Mutating a nanobody against a HipA-like protein

HipA-like target: MTMLKRFKKYIKSQVKANDLPCTYEQINHNPKFQLKYHDNSIGCLNFSDDVWSFIYADWFKDQNDLQPLFEFPSKEKFYKSAELWPFFESRIPSIMQPKVQEYLESHPSGRNNEVKLLELFGVTSVNNPYKLIINL

Starting nanobody, numbered sequentially rather than by an antibody scheme: EVQLVESGGGLVQTGGSLRLSCTASGSISKFARMGWYRQVPGTQYELVAGITSKGRANYEDSVKGRFTISRDNAKNTLYLQMNSLKPEDTGMYYCAGRIPGDLFNSWGQGTQVTVSS

Here is the predicted structure of the unmutated complex.
Amino acid sequence: MTMLKRFKKYIKSQVKANDLPCTYEQINHNPKFQLKYHDNSIGCLNFSDDVWSFIYADWFKDQNDLQPLFEFPSKEKFYKSAELWPFFESRIPSIMQPKVQEYLESHPSGRNNEVKLLELFGVTSVNNPYKLIINL
Amino acid sequence: EVQLVESGGGLVQTGGSLRLSCTASGSISKFARMGWYRQVPGTQYELVAGITSKGRANYEDSVKGRFTISRDNAKNTLYLQMNSLKPEDTGMYYCAGRIPGDLFNSWGQGTQVTVSS
Repeated sequence: MTMLKRFKKYIKSQVKANDLPCTYEQINHNPKFQLKYHDNSIGCLNFSDDVWSFIYADWFKDQNDLQPLFEFPSKEKFYKSAELWPFFESRIPSIMQPKVQEYLESHPSGRNNEVKLLELFGVTSVNNPYKLIINL
Repeated sequence: EVQLVESGGGLVQTGGSLRLSCTASGSISKFARMGWYRQVPGTQYELVAGITSKGRANYEDSVKGRFTISRDNAKNTLYLQMNSLKPEDTGMYYCAGRIPGDLFNSWGQGTQVTVSS
């Protein structure tokens, strides 16, 4: 990475430390989740008013050599869906698996709380190196 | 590397139907995700329909209820049934797949769909 490219990345990093990593007006002030690769934010995922939303982080949009996620081929688009996209849904283990059942024994309402299940079980994926981190 | 080849595109009138096929040179069961993208020249790609290895499908809102994605692992073929076609569906349609852990798609060369008024 050239010094100029490294400096531009550093400047964007400093600006984003004072702002949300995703700068579209339609996203909530503090999105529920960040999708990350090491120290870099890839995108922001939120759930509000029964609608899931996803948008790429500003850093990721500047990475010309990085291909977008399968479900989100446009880096510029603000994505909305009533249903969680397979990229994120696949991170939630089957409700029948022992670790999920163990949680539900003490938290029965959690069966229908996809946001909470994603928070607890969705940090990693076997399908990609990105980690999903809660923003609280 | 698995090769993907699309077929079934063509010219059709508004309200018509087409069925796109994507035949793989190897097993499609290894793809965690497969799907159909489309592009009108000068625009960005959009994922029209995707399907997981477990058969969960997802669709772009403008095609829900009109398009159906399916896969046949025995024939190593992905399908897109397109009904009630509109001029807005015109574009180059690409088959794509992504292997677990991979950050890049395998792409077909595309097949043109043109919907006339």

All structures and outcomes here are computed, and none has been measured.

1. The first step is G35L, at a CDR1 glycine that only grazes the target's Phe70. The predicted effect is strongly negative. No reliable binding mode emerges, perhaps because leucine needs more room than there is beside that ring.

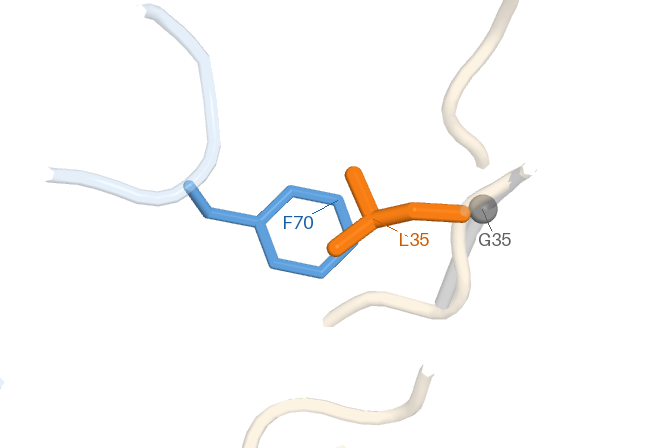
G35L overlaid on the earlier pose beside Phe70, with the old residue gray, the new one orange and the target blue. Each close-up shows one of several predicted models, with close polar atoms joined by dashes; the discussion ignores those that don't recur across predictions.

2. G101F changes a CDR3 glycine whose backbone hydrogen-bonds to that of the target's Asn127. The predicted effect is positive, making this the current lead. Phe101 keeps the bond and rests against the target loop of Val126, Asn127, Asn128 and Pro129, probably covering surface that glycine leaves bare.

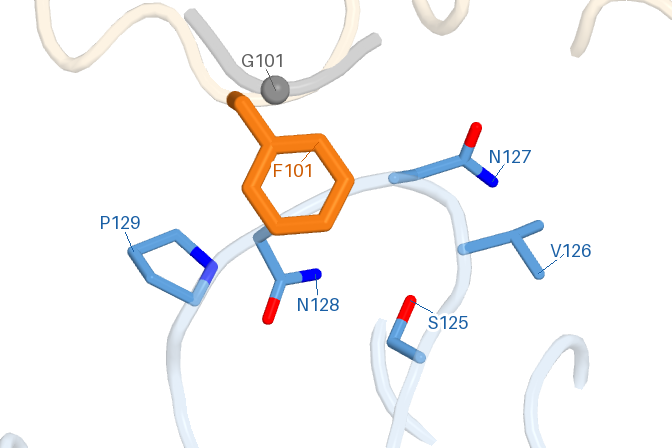
G101F with target residues Ser125 to Pro129.

3. R33I replaces a CDR1 arginine that contacts the target's Phe70 and Pro86 and forms a salt bridge with Glu71. This mutation has a positive predicted effect and joins Phe101 in the current lead. Ile33 packs against Phe70 and Glu71, and the binder's Ala96 now meets Phe70. The salt bridge and Pro86 contact go, as do binder Leu103's packing against Pro129 and Tyr130 and binder Asn105's backbone hydrogen bond to Gln67. Compact hydrophobic packing around Phe70 seems to outweigh these losses.

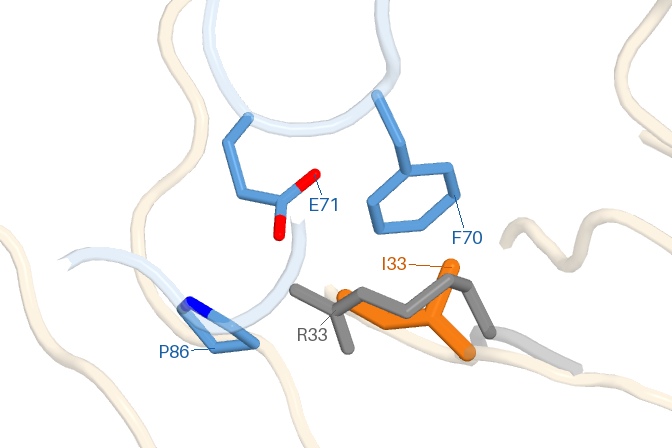
R33I with the target's Phe70, Glu71 and Pro86.

4. In CDR2, T52Y enlarges a threonine lying against the target's Pro86. The predicted effect is neutral, so Thr52 stays. Tyrosine keeps that contact, hydrogen-bonds to Glu71 and reaches Asn127, but the binder's Arg56 and Phe101 lose their hydrogen bonds to the backbones of Leu84 and Asn127. Gains and losses may simply cancel.

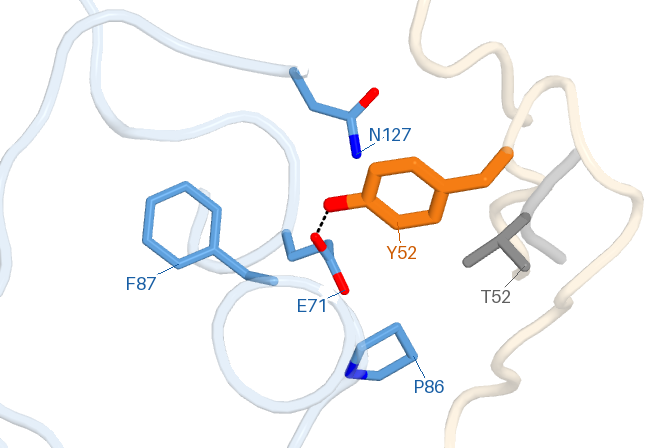
T52Y with the target's Glu71, Pro86, Phe87 and Asn127.

5. N105V alters a CDR3 asparagine that touches the target's Phe70. Here the predicted effect is strongly negative. Valine still meets Phe70 and its backbone hydrogen-bonds to Gln67, while the binder's Arg56 slips off Pro86. These modest changes do not explain so large a drop.

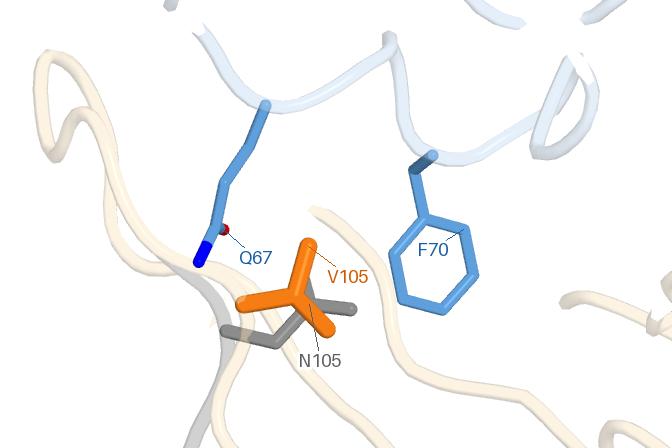
N105V with the target's Gln67 and Phe70.

6. G35K puts lysine in place of the glycine near the target's Phe70. The predicted effect is sharply negative, with no dependable model of the complex. Lysine is flexible, but it probably crowds the site as leucine does, and burying its charge would add to the cost.

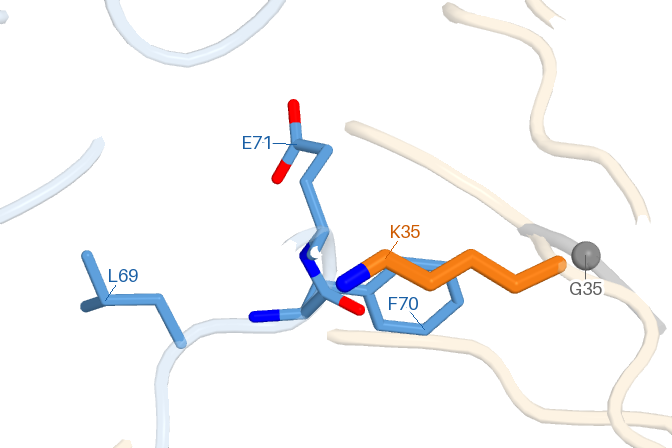
G35K overlaid on the earlier pose, with the target's Leu69, Phe70 and Glu71.

7. L103V shortens a CDR3 leucine that now only brushes the target's Gln67 and Tyr130. The predicted effect is negligible, and the current lead keeps leucine. Valine retains just a faint touch on Gln67, suggesting there was little to lose.

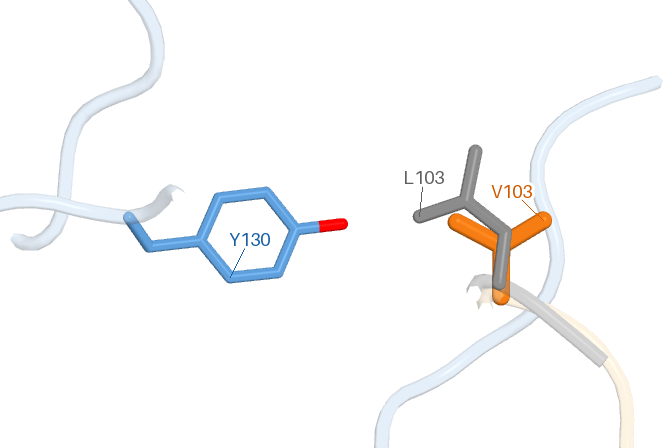
L103V beside the target's Tyr130.

8. This step combines T52V, G97N and P100S. Thr52 contacts the target's Pro86, while in CDR3 Gly97 skims Phe70 and Pro100 rests on Asn127. Together they have a large negative predicted effect, and the binder finds no convincing placement. Asparagine might crowd Phe70, or losing proline might loosen the loop, but the mutations cannot be judged separately.

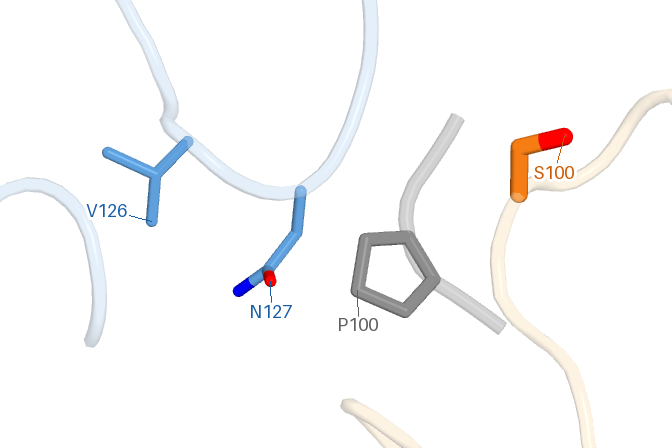
P100S overlaid on the earlier pose, with the target's Val126 and Asn127.

9. F101N swaps the ring lying along target residues Val126 to Pro129 for a small amide. The predicted effect is negative. Asn101 keeps the backbone bond to Asn127 but packs only against Asn128. The binder's Leu103 and Asn105 recover the contacts lost in step 3, which apparently cannot make up for the ring.

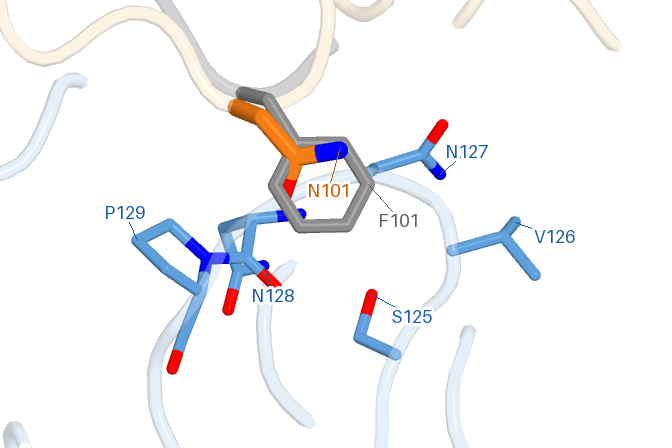
F101N with target residues Ser125 to Pro129.

10. I33P, R56Y and N58D arrive together. Ile33 contacts the target's Phe70 and Glu71. In CDR2, Asn58 touches Pro86, while Arg56 packs against Pro86 and Glu89, forms a salt bridge with Glu89 and hydrogen-bonds to the Leu84 backbone. The predicted effect is heavily negative, leaving no trustworthy pose. Proline could distort CDR1, and the more negative CDR2 may suit Glu89 poorly, though neither idea is tested alone.

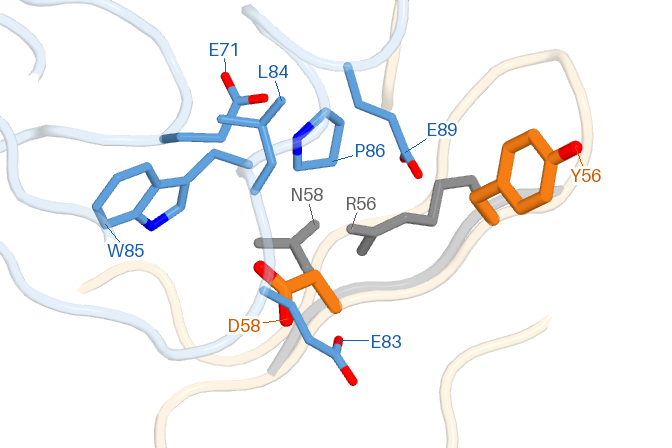
R56Y and N58D overlaid on the earlier pose, with the target's Glu71, Glu83 to Pro86, and Glu89.

11. F101G removes the side chain that spans the target's Val126 to Pro129, restoring the starting residue. The predicted effect is negative. The backbone bond to Asn127 survives, and the binder's Leu103 and Asn105 again regain their contacts. With that bond common to glycine, asparagine and phenylalanine, the advantage of Phe101 most likely comes from its ring.

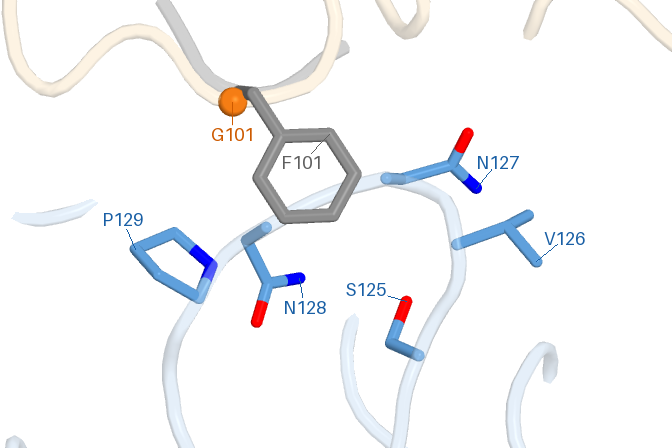
F101G with target residues Ser125 to Pro129.

12. R56Q, N58R and P100L change the arginine that holds the target's Leu84, Pro86 and Glu89, the asparagine on Pro86 and the proline on Asn127. Their combined predicted effect is strongly negative. The binder shifts, and Gln56 makes no lasting contact. Arg58 hydrogen-bonds to Ser81 and the Glu83 backbone and packs against Trp85 and Pro86, while Leu100 still meets Asn127. Losing the Glu89 salt bridge is a plausible cause, although this step does not isolate it.

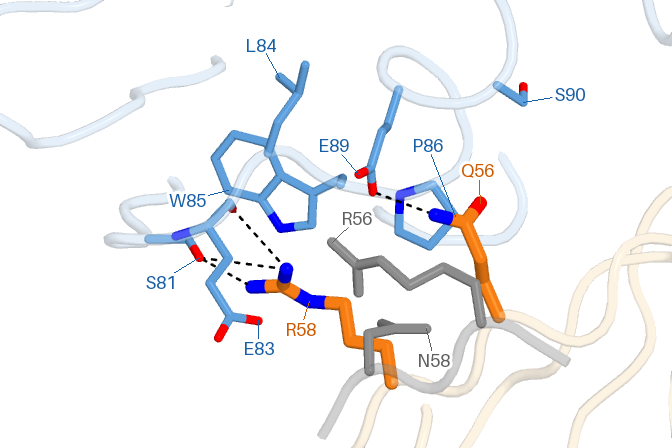
R56Q and N58R with target residues including Ser81, Glu83, Trp85, Pro86 and Glu89.

13. Next come N58T, L103F and F104L. Asn58 lies against the target's Pro86, Leu103 grazes Gln67 and Tyr130, and its CDR3 neighbor Phe104 contacts Gln67. The predicted effect is positive, and all three enter the current lead. Thr58 and Leu104 keep their predecessors' partners, while Phe103 packs against Pro129 and Tyr130. An aromatic ring suits proline and tyrosine surfaces, but the gain can only be credited to the set.

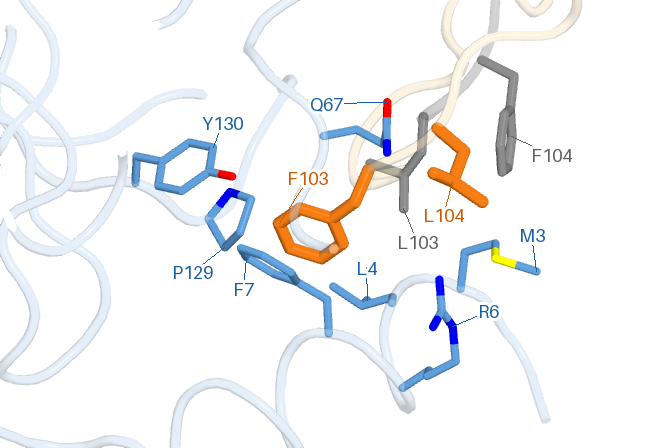
L103F and F104L with target residues including Gln67, Pro129 and Tyr130.

14. G35A adds only a methyl group to the glycine at the edge of the target's Phe70. The predicted effect is strongly negative, and no credible pose results. Since leucine and lysine fare similarly, this position probably has no space for a side chain, or needs a backbone shape that favors glycine.

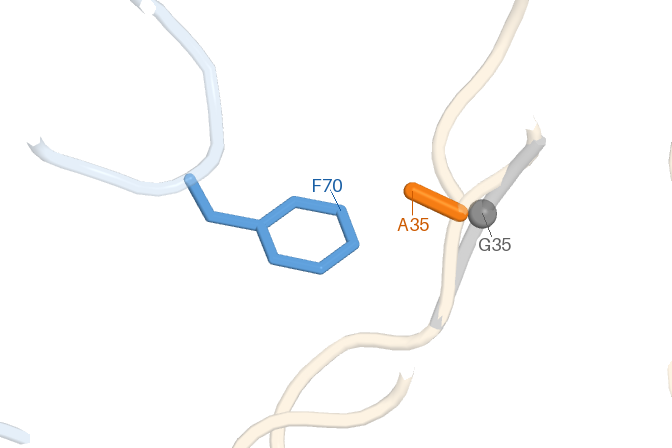
G35A overlaid on the earlier pose beside the target's Phe70.

15. A96Y places a large ring at the base of CDR3, where alanine touches the target's Phe70. The predicted effect is severely negative. The complex cannot be modelled with confidence, plausibly because tyrosine claims the space Phe70 occupies.

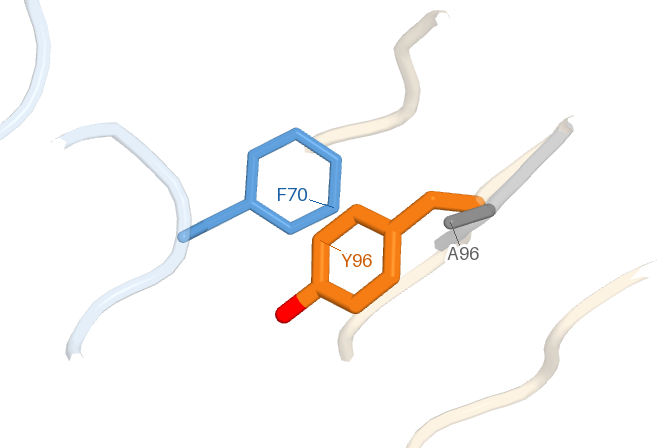
A96Y overlaid on the earlier pose beside the target's Phe70.

The best design comes from step 13 and carries R33I, N58T, G101F, L103F and F104L. It is predicted to be far better than the start, with a confidently modelled interface.

Final nanobody: EVQLVESGGGLVQTGGSLRLSCTASGSISKFAIMGWYRQVPGTQYELVAGITSKGRATYEDSVKGRFTISRDNAKNTLYLQMNSLKPEDTGMYYCAGRIPFDFLNSWGQGTQVTVSS

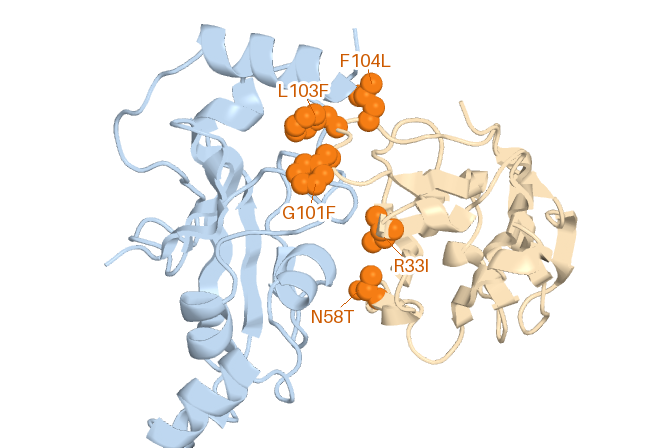
The final complex, with the target pale blue, the binder pale orange and the changed side chains as orange spheres.

The predictions favor a close fit around the target's Phe70, supplied by the binder's Ile33, Tyr37, Leu47, Ala96, Arg98 and Asn105. Position 33 does better with a compact hydrophobic side chain than with arginine. Tyr37 and Arg98 also hydrogen-bond to the target backbone at Phe70 and Pro68, and Gln44 bonds to Ser74. Near Phe70, the models argue against any side chain at 35, bulk at 96 and valine at 105.

Along the target loop from Val126 to Tyr130, the predictions favor aromatic cover. The evidence is clearest for binder Phe101, whose ring accompanies a backbone bond to Asn127. Phe103 and the neighboring Leu104 are supported only together with Thr58.

At the target's Pro86 and Glu89, the preferred design has small threonines at binder positions 52 and 58, and Arg56 to pair with the glutamate. Arg56 and Pro100 look worth keeping, although both were changed only in combinations. Extra contacts that displace existing hydrogen bonds, as Tyr52's do, bring no predicted gain.